# Mutating a nanobody against a DUF6881 protein

The starting design is a 124-residue nanobody (VHH) that sits across strands and loops of its target, a DUF6881 domain-containing protein from Enterobacterales, and reaches a neighbouring helix.

Target sequence: MKYIKVHWDHLFDDEPTELYSEIDDSRYEVRKVEVFSTGELIFSDQSTPKDISTLGELPIPSLNEINKDSQFKAIYIDADEFENVWIKAIKK

Starting nanobody: QLQLVESGGGLVQAGGSLRLSCTASGRISGMGWFRQGPGKEREFVASITLNGDRTYYADSVKGRFTISRDNAKNTLYLQMNSLKSEDTAVYYCAKAGPTDQYGNLENIEAYNVWGKGTRVTVSS

In silico complex, binder last:
Amino acid sequence: MKYIKVHWDHLFDDEPTELYSEIDDSRYEVRKVEVFSTGELIFSDQSTPKDISTLGELPIPSLNEINKDSQFKAIYIDADEFENVWIKAIKK
Amino acid sequence: QLQLVESGGGLVQAGGSLRLSCTASGRISGMGWFRQGPGKEREFVASITLNGDRTYYADSVKGRFTISRDNAKNTLYLQMNSLKSEDTAVYYCAKAGPTDQYGNLENIEAYNVWGKGTRVTVSS
Repeated sequence: MKYIKVHWDHLFDDEPTELYSEIDDSRYEVRKVEVFSTGELIFSDQSTPKDISTLGELPIPSLNEINKDSQFKAIYIDADEFENVWIKAIKK
Repeated sequence: QLQLVESGGGLVQAGGSLRLSCTASGRISGMGWFRQGPGKEREFVASITLNGDRTYYADSVKGRFTISRDNAKNTLYLQMNSLKSEDTAVYYCAKAGPTDQYGNLENIEAYNVWGKGTRVTVSS
């Protein structure tokens, strides 16, 4: 598993500004946390019903490809950083 | 939740021009135009990033169609010039999901909110 954090630079409160993704060896999202400027956390995993899941349908491209778009700043993170935000999201 | 409403479709002669609009009821991300001709599958036409700094076009429309957006009005545009009979289709506006927009704005699977479409008919 790999873990990525993407900062999404925009001024809207109904789209996330930080996206945390756990991705498998084929680079598909298997867990995701969306962080909104309001402080709201929305999470999805493979058990989340499709009609409410926020998991992407496509493989996550390389960080170099993501970072070509000036609205994004993508980095790899470790599993512990992902789990900390995941635990906060599911505690509700 | 988010609603996308297309407008500007109609009947136009070959060689003519038409401008489509798509008004969103809320926030928009990477956006695209798709079309479905009679008896055909829905196909990619054009797409644009949230801040408008990258655009993508199907080969069949390059040089003739221009996608643009006005984020202050939550509106997406498709300027269609030099129209051909093969451009006859229902045109759909669509919004990409947050992570699917990372680099796959040409792929129909990236899009999770769709308008109901506007019909364009190009006559000879």

Numbering runs sequentially along each chain and follows no antibody scheme. All structures and effects come from comparing computer predictions, with nothing measured.

The binder's R27 lies against target F12, D14 and E15, while its K95 forms a salt bridge with E15. Binder S29, L50 and Q101 gather around target W8. In the binder's long third loop, T99 hydrogen-bonds to target E29 and K32, D100 meets the target's G56–L58 stretch, and Y102 lies among target V6, I60, P61, I66 and F72.

Each round mutates the parent, meaning the best design so far.

## D53L and R54H

What happens when D53L and R54H replace two adjacent charged residues? Predicted binding is weaker, and the starting design stays the parent. Leucine removes a negative charge near target D69 but gives up a hydrogen bond to target S70. Histidine rests on D69 without arginine's bond to the backbone of target K68. The lost bonds may outweigh the relieved repulsion, though neither mutation is tested alone.

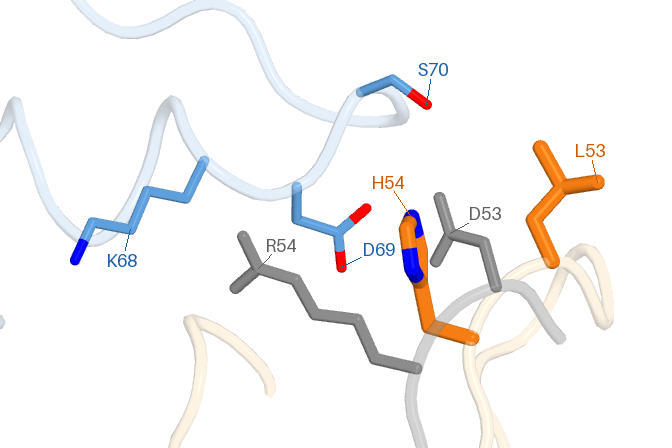
D53L and R54H near target K68, D69 and S70, with old side chains gray, new ones orange and target residues blue. Here and below, any dashes link polar atoms that lie close in one sampled model; the discussion ignores those that don't recur across predictions.

## R27T

How does the shorter side chain of R27T fare? It is predicted to be helpful and joins the parent. Threonine keeps contact with target F12 and E15 and trades the salt bridge to target D14 for side-chain and backbone hydrogen bonds. A compact polar residue may fit this loop better than a long, flexible one.

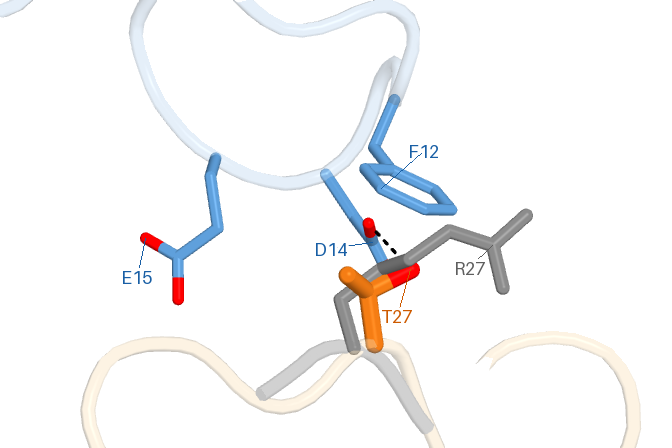
R27T beside target F12, D14 and E15.

## Q101N

Does it matter that Q101N shortens an amide by one carbon? Yes, predicted binding is weaker. Glutamine lies against target W8 and F72, whereas asparagine keeps only W8, suggesting that reach counts beside these rings.

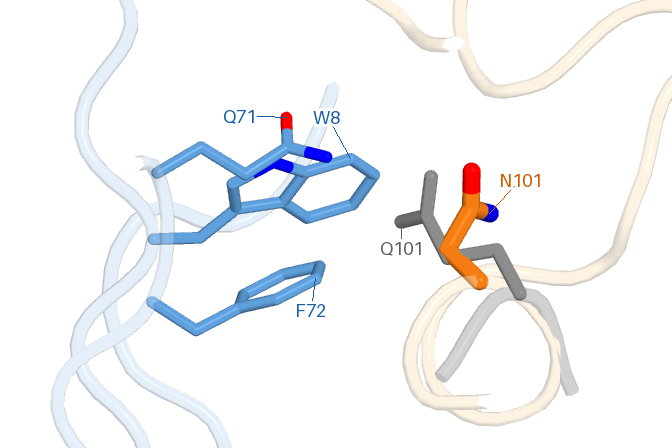
Q101N with target W8, Q71 and F72.

## N51F and D100P

What comes of pairing N51F with D100P? The combination is predicted to be very harmful. Phenylalanine gains contact with target S70 and Q71, but the pose shifts. Position 100 loses its hydrogen bonds to the backbone of target E57 and L58 and lands on target W8, L19 and F72. Proline's side chain cannot make those bonds, a plausible cause, although N51F may share the blame.

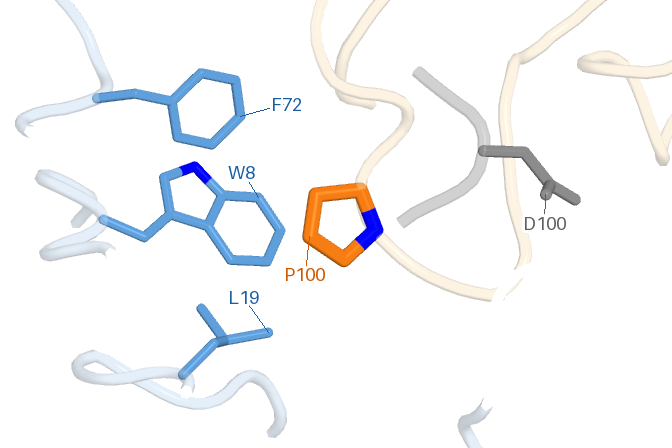
D100P near target W8, L19 and F72, with the old binder laid onto the new pose.

## D100Y

Can a tyrosine serve there, as D100Y? Predicted binding is much weaker. Tyrosine still bonds to the backbone of target E57 but no longer to that of L58, and binder T99 loses its bond to target E29. Aspartate's small carboxylate seems better shaped to engage successive backbone groups.

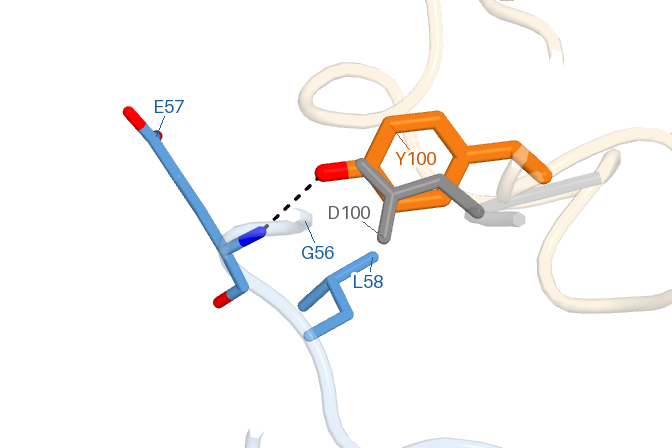
D100Y against target G56, E57 and L58.

## Y102K

What if Y102K exchanges a ring for a positive charge? This is predicted to be very harmful. Tyrosine sits in the hydrophobic pocket of target V6, I60, P61, I66 and F72, and with lysine the nanobody cannot be placed reliably. Losing the ring and burying a charge are both probably costly.

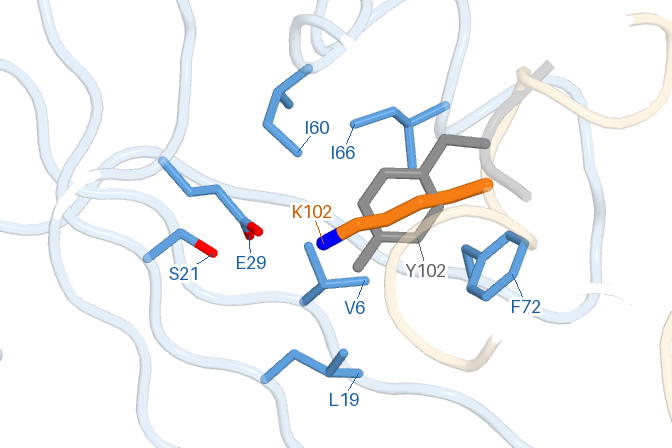
Y102K among target V6, L19, S21, E29, I60, I66 and F72.

## Y102V

How about a small hydrophobic residue, with Y102V? Predicted binding is again far weaker. No dependable arrangement emerges, so the new contacts are unknown, but valine is presumably too short to fill tyrosine's pocket.

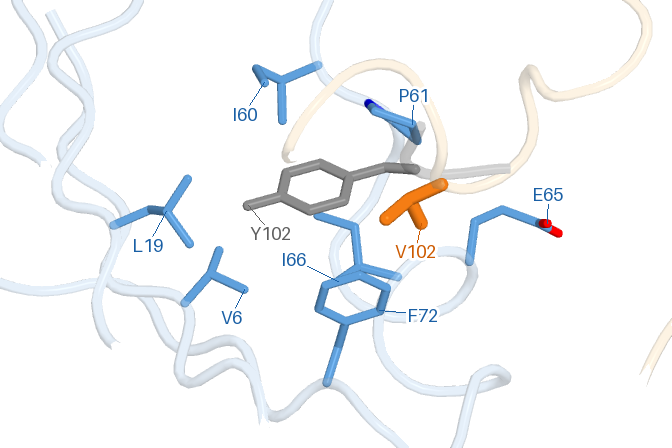
Y102V among target V6, L19, I60, P61, E65, I66 and F72.

## Q101I

What does Q101I do by making its position nonpolar? It greatly weakens predicted binding. Glutamine's contacts with target W8 and F72 give way to an uncertain docking. Isoleucine's branch near the backbone, or its lack of an amide, may unsettle the loop.

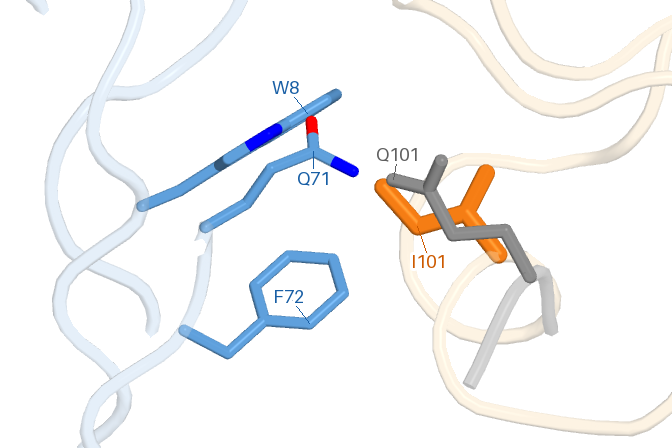
Q101I beside target W8, Q71 and F72.

## S29D

How does the added charge of S29D play out? It is predicted to be strongly harmful. Aspartate rests on target W8 as serine does, but brings a negative charge close to target E15. Repulsion is the likely explanation.

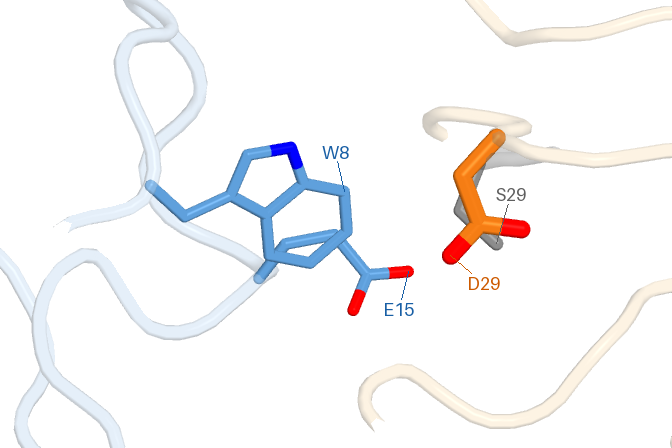
S29D with target W8 and E15.

## L50D

And an aspartate elsewhere, with L50D? Predicted binding becomes much weaker. Leucine covers target W8, H10 and F12, while aspartate loses H10 and adds hydrogen bonds to target W8 and Q71. These apparently fail to repay the cost of drawing a charge out of water onto an aromatic patch.

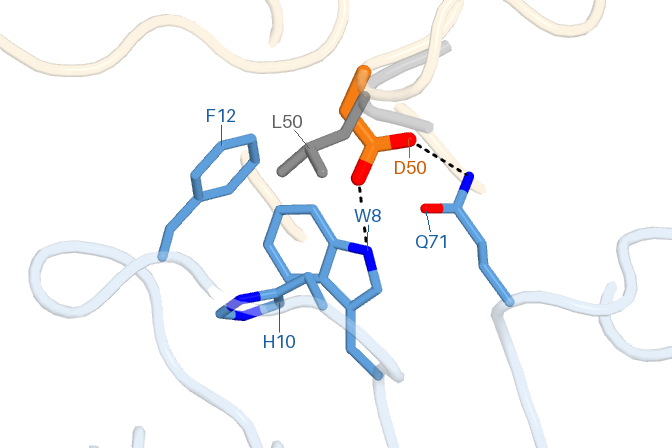
L50D against target W8, H10, F12 and Q71.

## N107Y

Does the extra bulk of N107Y change anything? It is predicted to be harmless but brings no gain, so it is not kept. Both side chains only graze target L58, as expected at the rim of an interface.

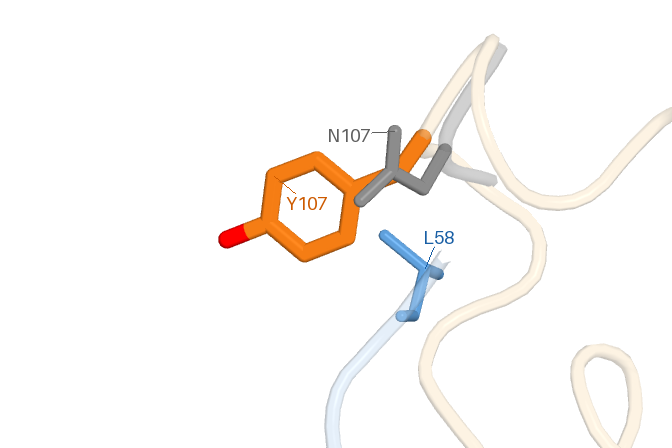
N107Y near target L58.

## T99S

What follows when T99S removes a methyl group? Predicted binding is stronger, and the parent now carries R27T and T99S. Serine keeps the hydrogen bonds to target E29 and K32 without pressing against them. Elsewhere, binder S29 gains a bond to target E15 and binder R54 a salt bridge to target D69, while binder Q101 slips off target F72. The smaller residue may let the nanobody settle differently.

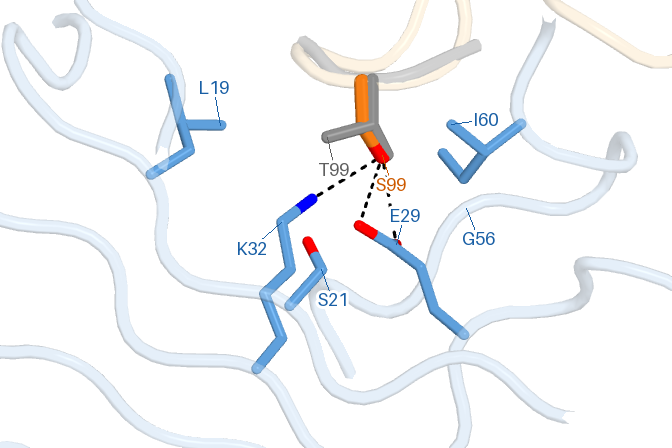
T99S among target L19, S21, E29, K32, G56 and I60.

## I28L and S29G

What do I28L and S29G do together? Predicted binding is about the same, and the parent stands. Leucine brushes target E15, where isoleucine has no lasting contact. Glycine gives up serine's bond to E15 and most of its contact with target W8. Binder Q101 regains target F72, so gains and losses may cancel.

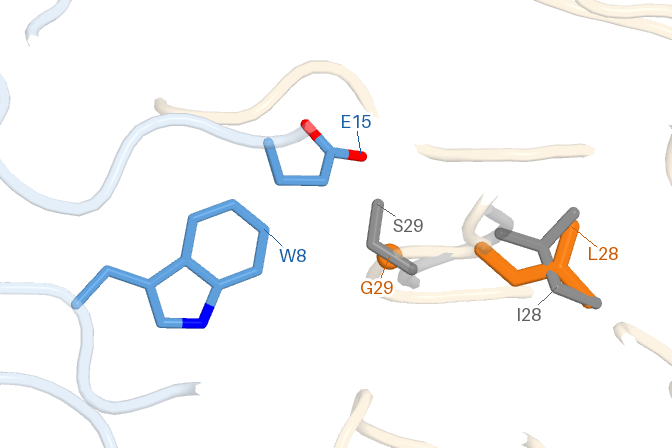
I28L and S29G near target W8 and E15.

## S99N and Y102F

How does the design respond to S99N with Y102F? The pair is predicted to be very harmful. No trustworthy placement remains to compare with the parent's. Asparagine might crowd target E29 and K32, or the pocket might need tyrosine's hydroxyl, but this round cannot separate the two.

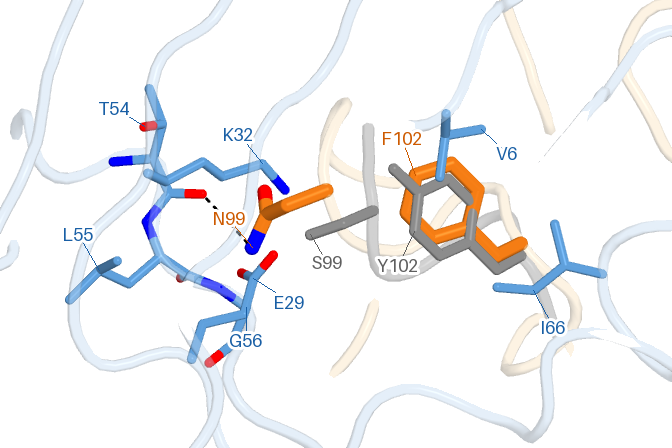
S99N and Y102F with target V6, E29, K32, T54, L55, G56 and I66.

## Q101S

Where does Q101S, a smaller polar residue, lead? To far weaker predicted binding. Serine loses glutamine's hold on target W8 and only skims target F72. Asparagine and isoleucine also fall short, so the site seems to favor both length and a polar end.

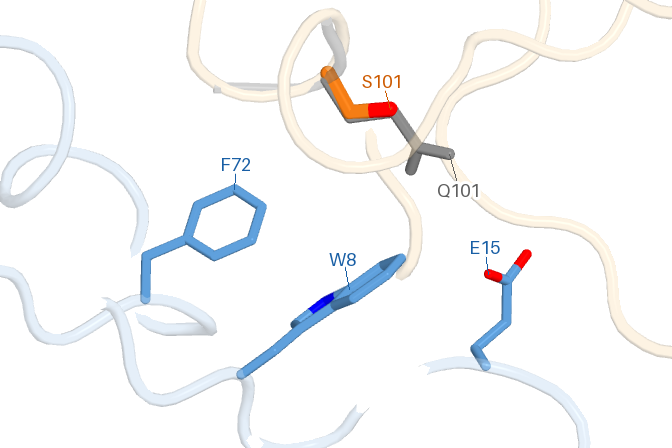
Q101S with target W8, E15 and F72.

## S29G and T49N

What if S29G comes with T49N? Together they are predicted to be helpful, and both enter the parent. Glycine bonds to target E15 through its backbone, replacing serine's side-chain bond. Position 49 goes from faint contact with target Q71 to a hydrogen bond with target D69. The earlier pairing of S29G changes little, which points toward T49N without isolating it.

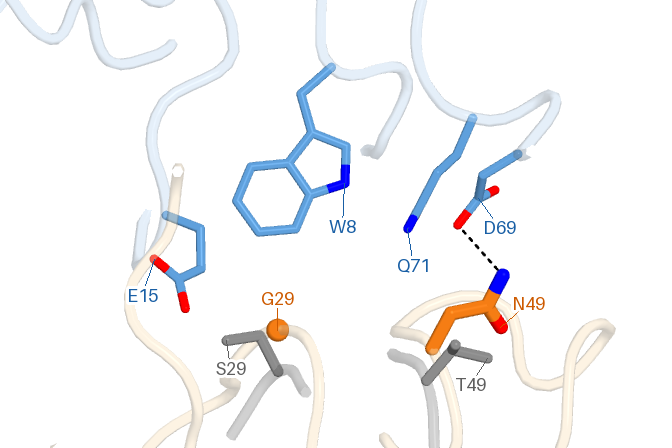
S29G and T49N with target W8, E15, D69 and Q71.

## L50P and S99T

What results from L50P alongside S99T? Predicted binding is much weaker, and neither is kept. Proline retains target W8 and F12 but swaps H10 for Q71, threonine again presses on target E29 and K32, and binder G29 loses its bond to target E15. Undoing T99S probably costs something, and proline's rigid backbone may add to it.

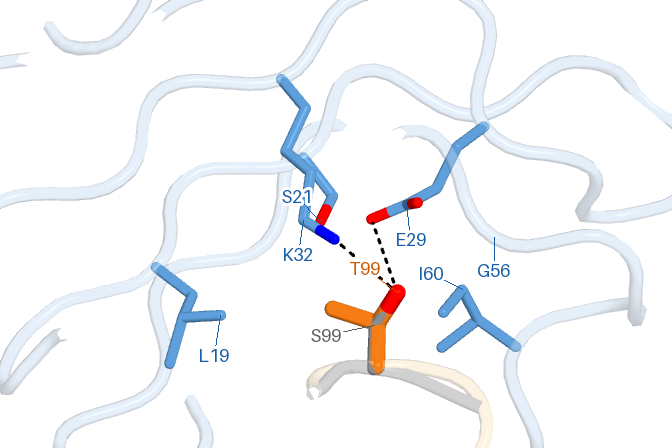
S99T among target L19, S21, E29, K32, G56 and I60.

## The final design and what the target wants

The best design carries R27T, S29G, T49N and T99S. Its interface is modelled with confidence, and its predicted binding is far stronger than the starting design's.

Final nanobody: QLQLVESGGGLVQAGGSLRLSCTASGTIGGMGWFRQGPGKEREFVASINLNGDRTYYADSVKGRFTISRDNAKNTLYLQMNSLKSEDTAVYYCAKAGPSDQYGNLENIEAYNVWGKGTRVTVSS

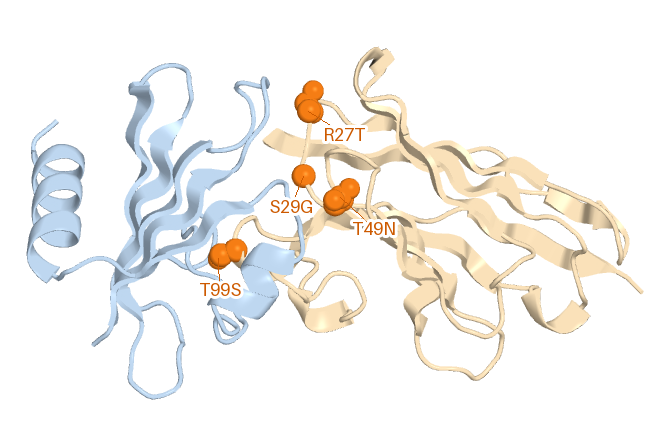
The final complex, with the target pale blue, the binder pale orange and side chains that differ from the start as orange spheres.

The predictions favor keeping the binder's core contacts: aspartate at 100 for the backbone of target E57 and L58, glutamine at 101 against target W8 and F72, tyrosine at 102 in the hydrophobic pocket, and leucine at 50 over target W8, H10 and F12.

Around that core, they favor small, neutral residues that hydrogen-bond to the target's charges: binder T27 to D14, S99 to E29 and K32, and, as a pair, G29 to E15 and N49 to D69. They disfavor negative charge beside target E15 or on the aromatic patch, shortening binder Q101, and removing the ring of binder Y102. Prolines at binder positions 50 and 100 also look risky, though each appears only alongside another mutation.